Q: What is the target?

A: RayT, a REP element-mobilizing transposase from Chitinophagaceae, or possibly one domain of it.

Q: Where does the 65-residue minibinder sit, given these sequences?

Target: MDNRDIYQPLSPGVYYHIYNRGNNKENIFREPDNFAYFLLLWERYLARDIDLFCYCLLPNHFHFLVRIKEFSPAGNKLAKKFSNMFNAYAKAFNKKYGRTGSLFQKRFRRKKITDHSYYTTIIGYILTNPVRHHLSVTSGSYPYSAYNSLLSEEPTLLLRNELLDWFGSREALIRYIRNYEKAHFPGDNTC

Starting binder: MDDDDDDDDDDRMVRIALILFADFFGFSGSSYESLIKFLKSFVKYFGDDNDSIFKKFVKALKRLL

Co-folded model of the target and the binder:
């Protein structure tokens, strides 16, 4: 594990893989409304500073691909907004389930993304994560990821068009994700 | 009550909640009761003292329905 991920500076215009998990691999999402509430808080606390490209919310951890907006003060001020958002979720979770104590590992992780092939690879990693963890048979059958929102024409929280332009089309994204699944999970791949 | 700027933010948060409901639960066989139950679940997270956002949330929902 690279502890530097919890100390990466947050800079305007820069892309990051944001991720964390529950303490002792504890589930941080227990019911469908927990996933939605987490993203509602994300939008409340962070949307003015953060462009959201894709995500995956799993029972005991989460992954986001973001870009920090150019006019965000970023840095420690933005890191604090993330912490405030996670604390708000943890407080509500503890209240709802009669739980005490810390829900998330001490500090969230933020890995800077600086090259084109890693940007493409991290999208594959995030969107196929439910298959990796045996939570779904295909990426499209897991409800708590960005994948179906990226393929839809309905309103979205995401910078969908920019991500699709990166791949060229929706079909290109679908093909990439299928190929990613085949390359990394051949025993789990279904026809 | 003058809440033009607040209406834009409340409308945005309601739209986000509807986006999330559609993303996670789908509109297929959609139930007004399921949507209302989903929206009401957030009240338990906010508590009584956090009512102003919830009241605006309910007001915005009534405009949609």
């Amino acid at each position: 594990m690279d502890n530097r991920d919890i100390y990466q500076p947050l800079s305007p215009g820069v892309y990051y893989h944001i991720y964390n998990r529950g303490n002792n691999k504890e589930n941080i999402f227990r019911e469908p409304d927990n996933f939605a509430y987490f993203l509602l808080l994300w939008e409340r606390y962070l949307a003015r500073d953060i462009d959201l490209f894709c995500y995956c919310l799993l029972p005991n951890h989460f992954h986001f691909l973001v870009r920090i907006k150019e006019f965000s003060p970023a840095g420690n001020k933005l890191a604090k907004k993330f912490s405030n958002m996670f604390n708000a979720y943890a407080k509500a979770f503890n209240k709802k389930y009669g739980r005490t104590g810390s829900l998330f590992q001490k500090r969230f992780r933020r890995k800077k993304i600086t090259d084109h092939s890693y940007y493409t690879t991290i999208i594959g990693y995030i969107l196929t994560n439910p298959v990796r963890h045996h939570l779904s048979v295909t990426s499209g059958s897991y409800p708590y990821s960005a994948y179906n929102s990226l393929l839809s024409e309905e309103p979205t929280l995401l910078l969908r068009n920019e991500l699709l332009d990166w791949f060229g089309s929706r079909e290109a994204l679908i093909r990439y994700i299928r190929n990613y699944e085949k390359a990394h999970f051949p025993g789990d791949n279904t026809c | 009550m003058d809440d033009d700027d607040d209406d834009d933010d409340d409308d945005r948060m309601v739209r986000i909640a509807l986006i999330l409901f559609a993303d996670f639960f789908g509109f297929s066989g959609s139930s007004y009761e399921s949507l209302i139950k989903f929206l009401k679940s957030f009240v338990k997270y906010f508590g009584d003292d956090n009512d102003s956002i919830f009241k605006k949330f309910v007001k915005a929902l009534k405009r949609l329905l």

A: Mainly along the target's helix from P32 to R48, with A92, K95 and K96 on one side and loop residues P143, Y144 and P155 to L157 on another. All structures and binding changes here are computed, not measured. Each mutant is compared with the template, the best design so far.

Q: Is D to N at position 23, with F to V at position 38, a downgrade?

A: Yes, a large predicted downgrade, with no reliable bound structure. The binder's D23 only grazes the target, while its F38 rests against target A36. Valine may be too short to reach, but either mutation could be responsible.

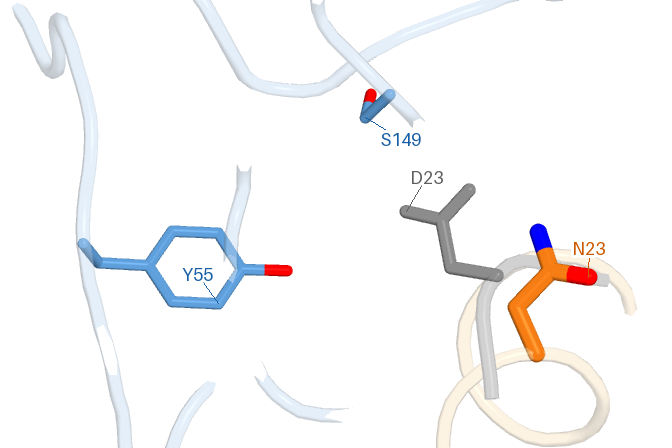
D23N overlaid on the template's pose near target Y55 and S149, with the old side chain gray, the new one orange and target residues blue. Dashes in these pictures mark polar contacts in a single prediction; some don't hold up in repeat predictions, and the text doesn't count them.

Q: Does F to M at position 25 improve affinity?

A: Yes, predicted affinity improves, and this becomes the template. At the end of the binder's first helix, phenylalanine touches target P32, whereas methionine reaches D33 too, perhaps through its flexibility. Binder F46 also gains target L41, although binder S41 loses its hydrogen bond to D33.

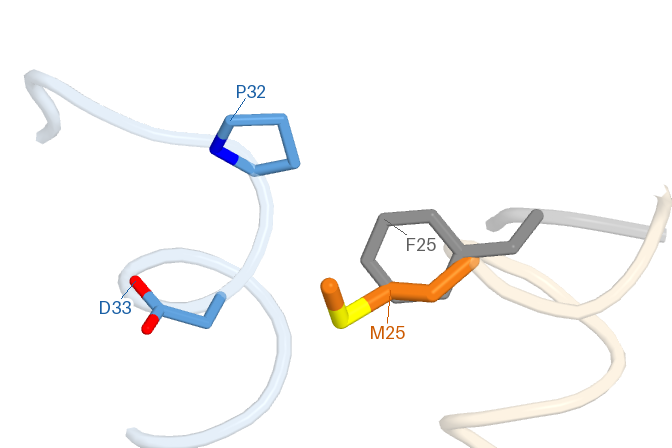
F25M beside target P32 and D33.

Q: Would D to E at position 9 and M to K at position 13 give a firmer hold?

A: No, a far weaker one is predicted, and the placement becomes uncertain. In the template, binder D9 forms a salt bridge with target R48, and M13 lies against target L40, E43 and R44. Glutamate keeps the charge, so lysine beside R44 is the likelier culprit, though that is an inference.

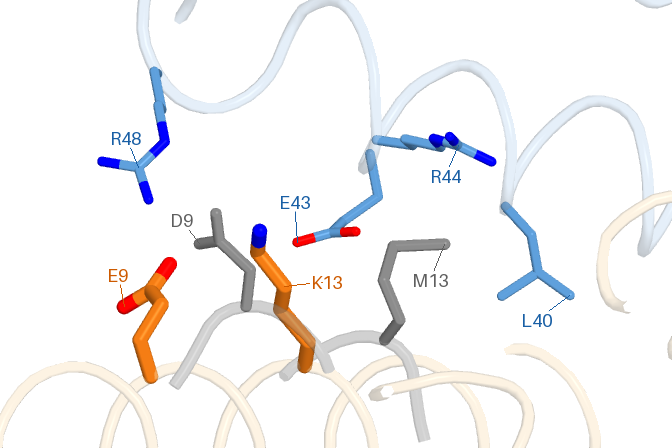
M13K and D9E with target L40, E43, R44 and R48.

Q: Do M to Y at position 13 and F to M at position 24 make the binder stickier?

A: No, much less sticky by prediction, with no dependable pose. Binder F24 sits in a pocket of target F35, A36, L39, Y55, P143 and Y144. This mutant removes that ring and adds a bulky one at 13, and the effects cannot be separated here.

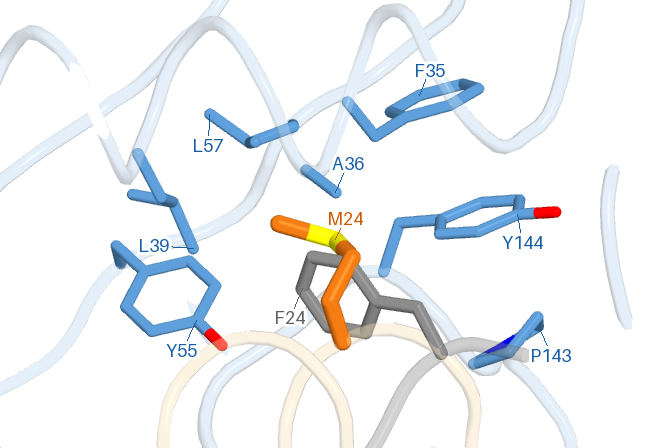
F24M among target F35, L39, Y55 and Y144.

Q: With F to L at position 24 and F to H at position 38, is binding tighter or looser?

A: Far looser in the prediction, which settles on no convincing complex. Leucine offers the pocket less surface, and histidine puts a polar ring where binder F38 meets target D33, A36 and Y37. Either could hurt.

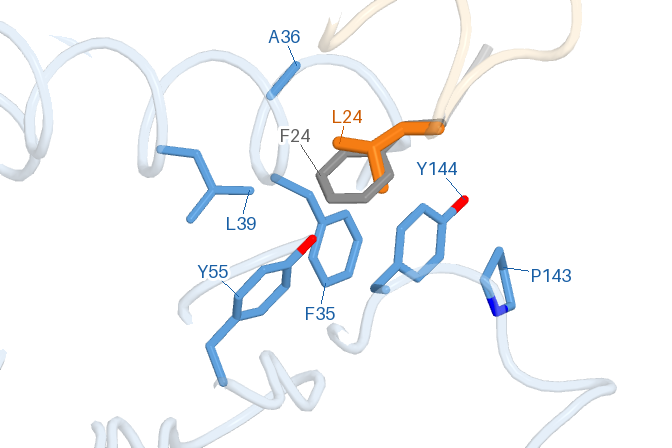
F24L among target F35, L39, Y55 and Y144.

Q: How do you rate F to V at position 24 with Y to L at position 45?

A: Strongly negative for expected affinity, without a trustworthy pose. Valine is much smaller than the pocket's ring, and leucine replaces the second-helix tyrosine that leans on target K95 and K96. Two contact patches change at once.

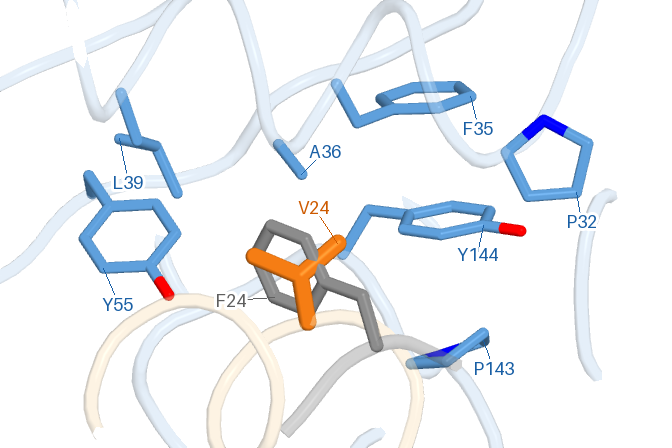
F24V with target F35, L39, Y55 and Y144.

Q: Is Y to L at position 45 alone a downgrade?

A: Yes, a large computed one, again with no secure placement, so this mutation could suffice to explain the previous result. Tyrosine's flat ring and hydroxyl probably suit the long, charge-tipped target lysines better than leucine does.

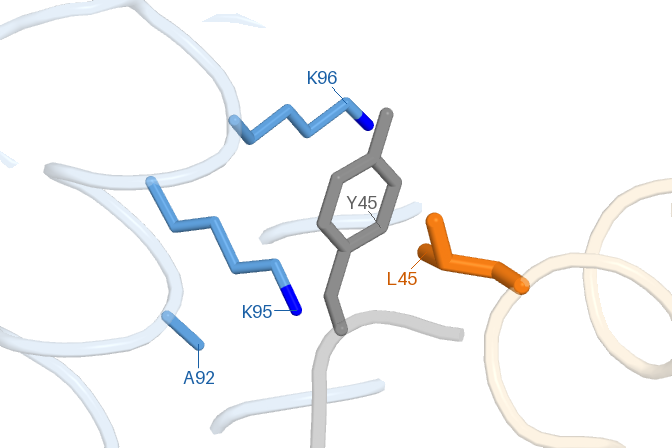
Y45L overlaid on the template's pose near target A92, K95 and K96.

Q: Do I to L at position 16 and M to K at position 25 improve affinity?

A: No, predicted affinity drops. Leucine keeps isoleucine's contacts with target L40, E43 and L157. Lysine, however, leaves target P32 and D33 and only brushes N148, which points toward position 25 without isolating it.

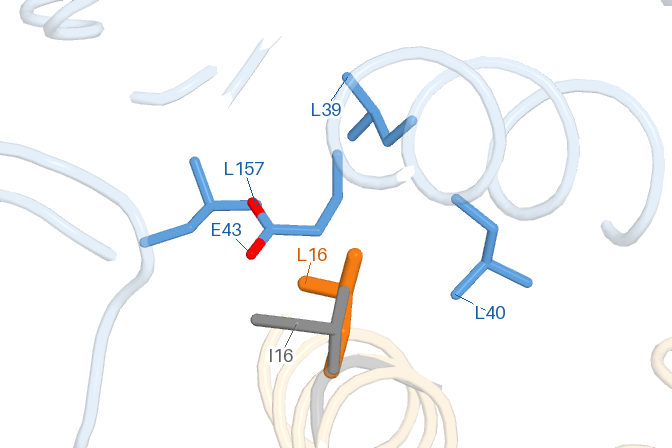
I16L beside target L39, L40, E43 and L157.

Q: Would Y to D at position 45 and D to Q at position 48 give a firmer hold?

A: No, the modelled hold is far weaker and the pose unresolved. The binder gives up its ring against target K95 and K96, plus the charge with which its loop residue D48 pairs with K95. A new aspartate near those lysines apparently cannot compensate.

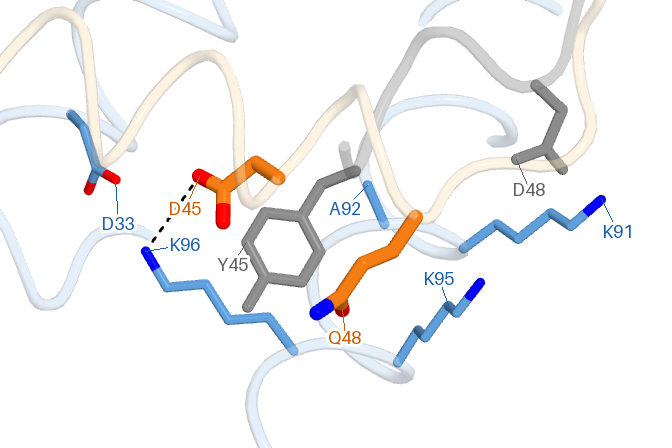
Y45D and D48Q near target D33, K95 and K96.

Q: Does F to M at position 24 alone make the binder stickier?

A: No, it is predicted to be less sticky. Methionine retains most of the pocket but loses target P143. A flexible chain probably fills this aromatic-lined space less well than a ring.

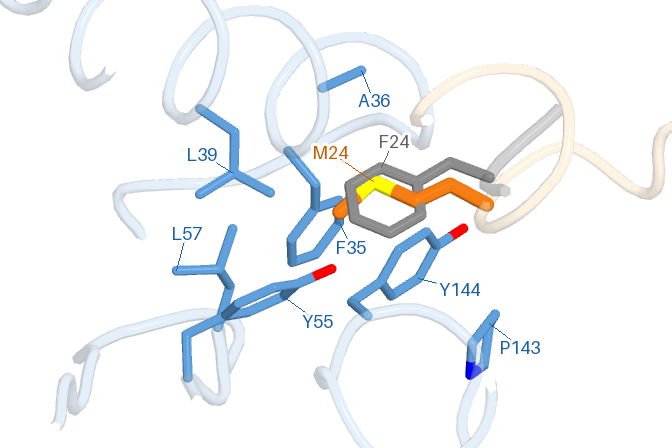
F24M with target F35, Y55, P143 and Y144.

Q: With L to F at position 20 and F to E at position 38, is binding tighter or looser?

A: Much looser, as computed, and no clear pose emerges. Binder L20 nestles against target A36, L39, L40 and L157, where a ring may crowd it. Glutamate at 38 could be repelled by target D33. Neither explanation is tested separately.

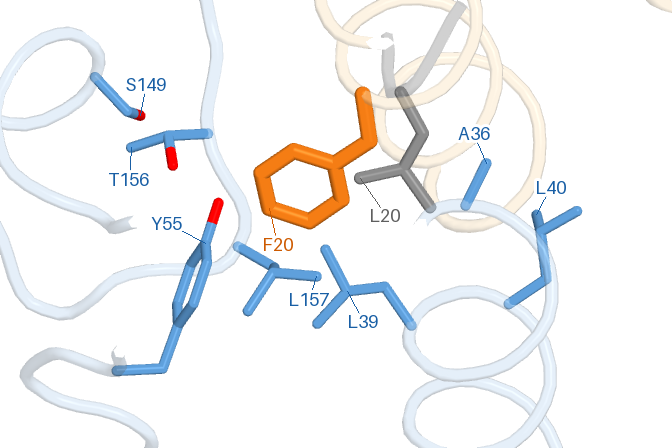
L20F against target A36, L39, L40 and L157.

Q: How do you rate M to L at position 13 alone?

A: Strongly negative in the model, with no credible complex. Branched leucine may fit less readily than methionine against target L40, E43 and R44 in this template, but the contacts leave so large a loss unexplained.

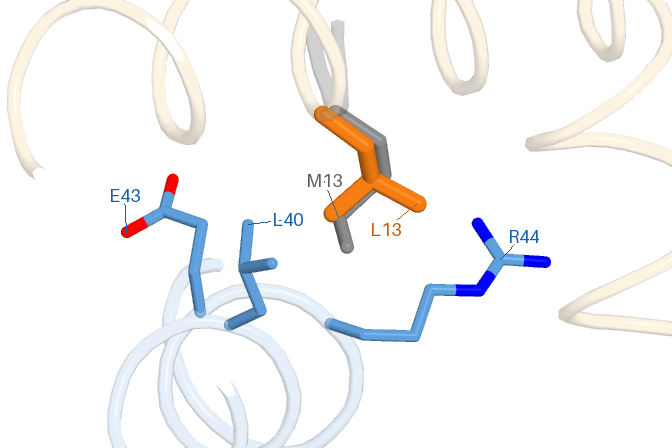
M13L beside target L40, E43 and R44.

Q: Is M to L at position 13 with F to M at position 42 a downgrade?

A: No, a large predicted upgrade, and the new template. Binder L13 keeps target E43 and R44 but leaves L40. Binder M42 keeps L40 while dropping phenylalanine's contacts with target Y37, and binder S41 regains its hydrogen bond to D33. Methionine at 42 therefore rescues the leucine mutant, perhaps by letting the helices settle differently. Its effect alone is unknown.

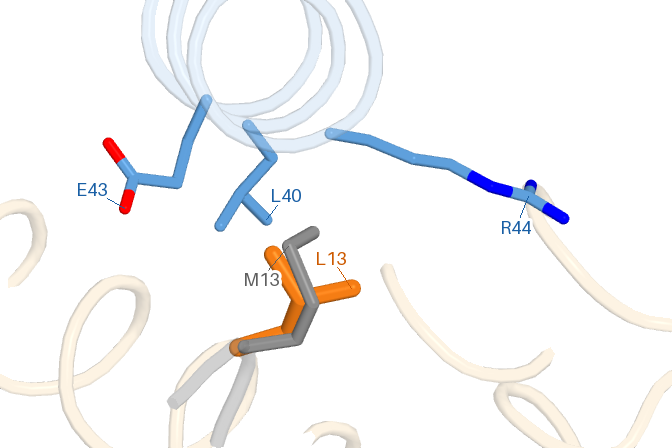
M13L with target L40, E43 and R44.

Q: Does F to T at position 46 improve affinity?

A: No, predicted affinity falls sharply. Binder F46 covers target Y37 and L40, whereas threonine just skims Y37, and binder F27 loses target P143 and N148. This patch seems to need a large hydrophobic side chain.

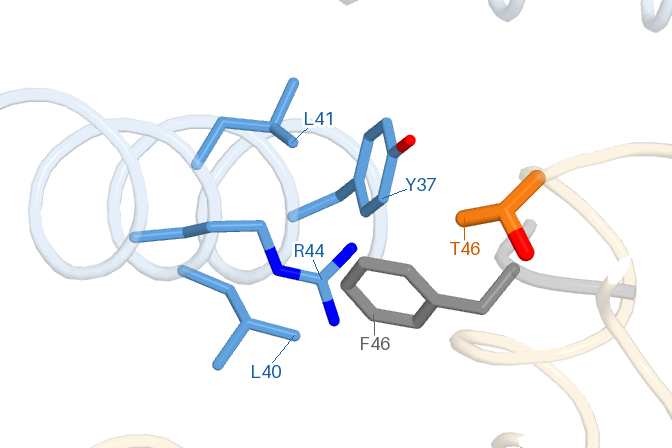
F46T near target Y37, L40, L41 and R44.

Q: Would F to V at position 24 and F to G at position 27 give a firmer hold?

A: No, a less firm one is expected. Valine keeps only target Y144 from the pocket, and glycine in the binder's loop loses target P143 and N148. Both remove nonpolar surface, so both may contribute.

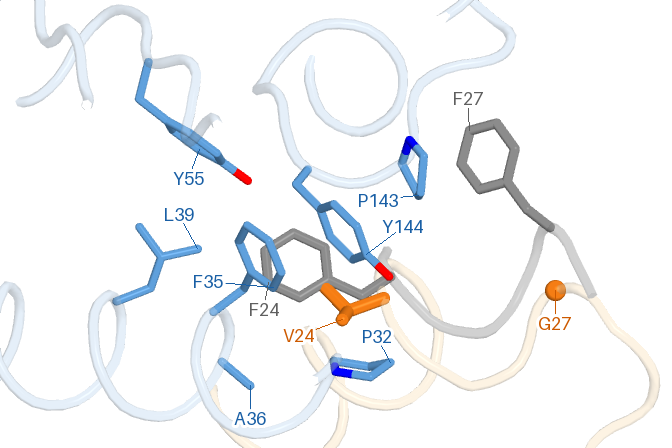
F24V and F27G near target F35, L39, P143 and Y144.

Q: Do I to T at position 16 and D to S at position 23 make the binder stickier?

A: Yes, stickier by prediction, and both are kept. Threonine holds target L40 and E43 and adds L157, while serine, like aspartate, makes only glancing contact. Binder F24 regains target P143, and binder F54 gains target L41 and Y45, though a couple of contacts elsewhere lapse. Smaller side chains may allow closer seating, but neither mutation can be credited alone.

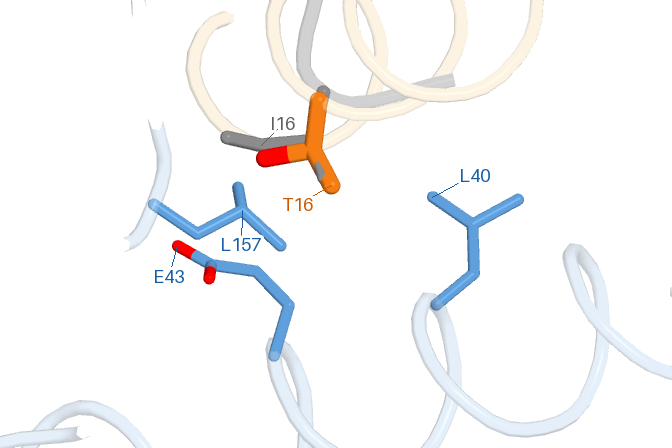
I16T beside target L40, E43 and L157.

Q: Which design comes out best?

A: That last mutant, predicted to bind far better than the start. It carries L13, T16, S23, M25 and M42: MDDDDDDDDDDRLVRTALILFASFMGFSGSSYESLIKFLKSMVKYFGDDNDSIFKKFVKALKRLL

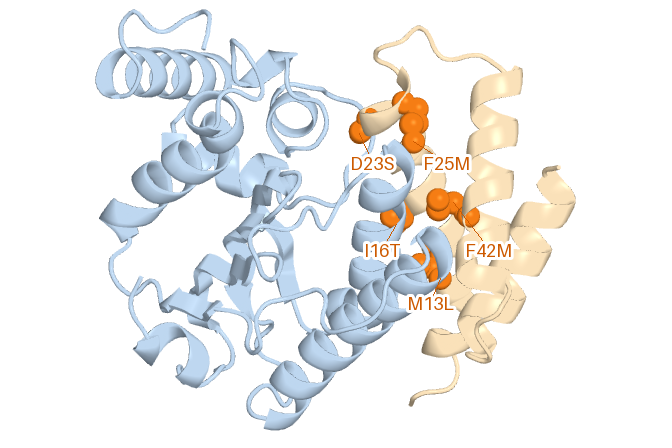
The final complex, target pale blue and binder pale orange, with side chains that differ from the start as orange spheres.

Q: What does this target want from a binder?

A: The predictions favor a hydrophobic center with polar edges. Single mutations support phenylalanine at binder position 24 for the pocket, phenylalanine at 46 over target Y37 and L40, tyrosine at 45 beside target K96, and methionine at 25 against target P32 and D33. They favor leucine at 13 only alongside methionine at 42, and threonine at 16 paired with serine at 23.

Binder L20 and F38 look worth keeping, though they change only in double mutants. At the modelled rim, binder D5 and D9 pair with target R48, and binder R12, D48 and D51 with target E43, K95 and R44 respectively. The predictions argue against removing the rings at 24, 45 and 46 and, more tentatively, against charges at 13, 25 and 38.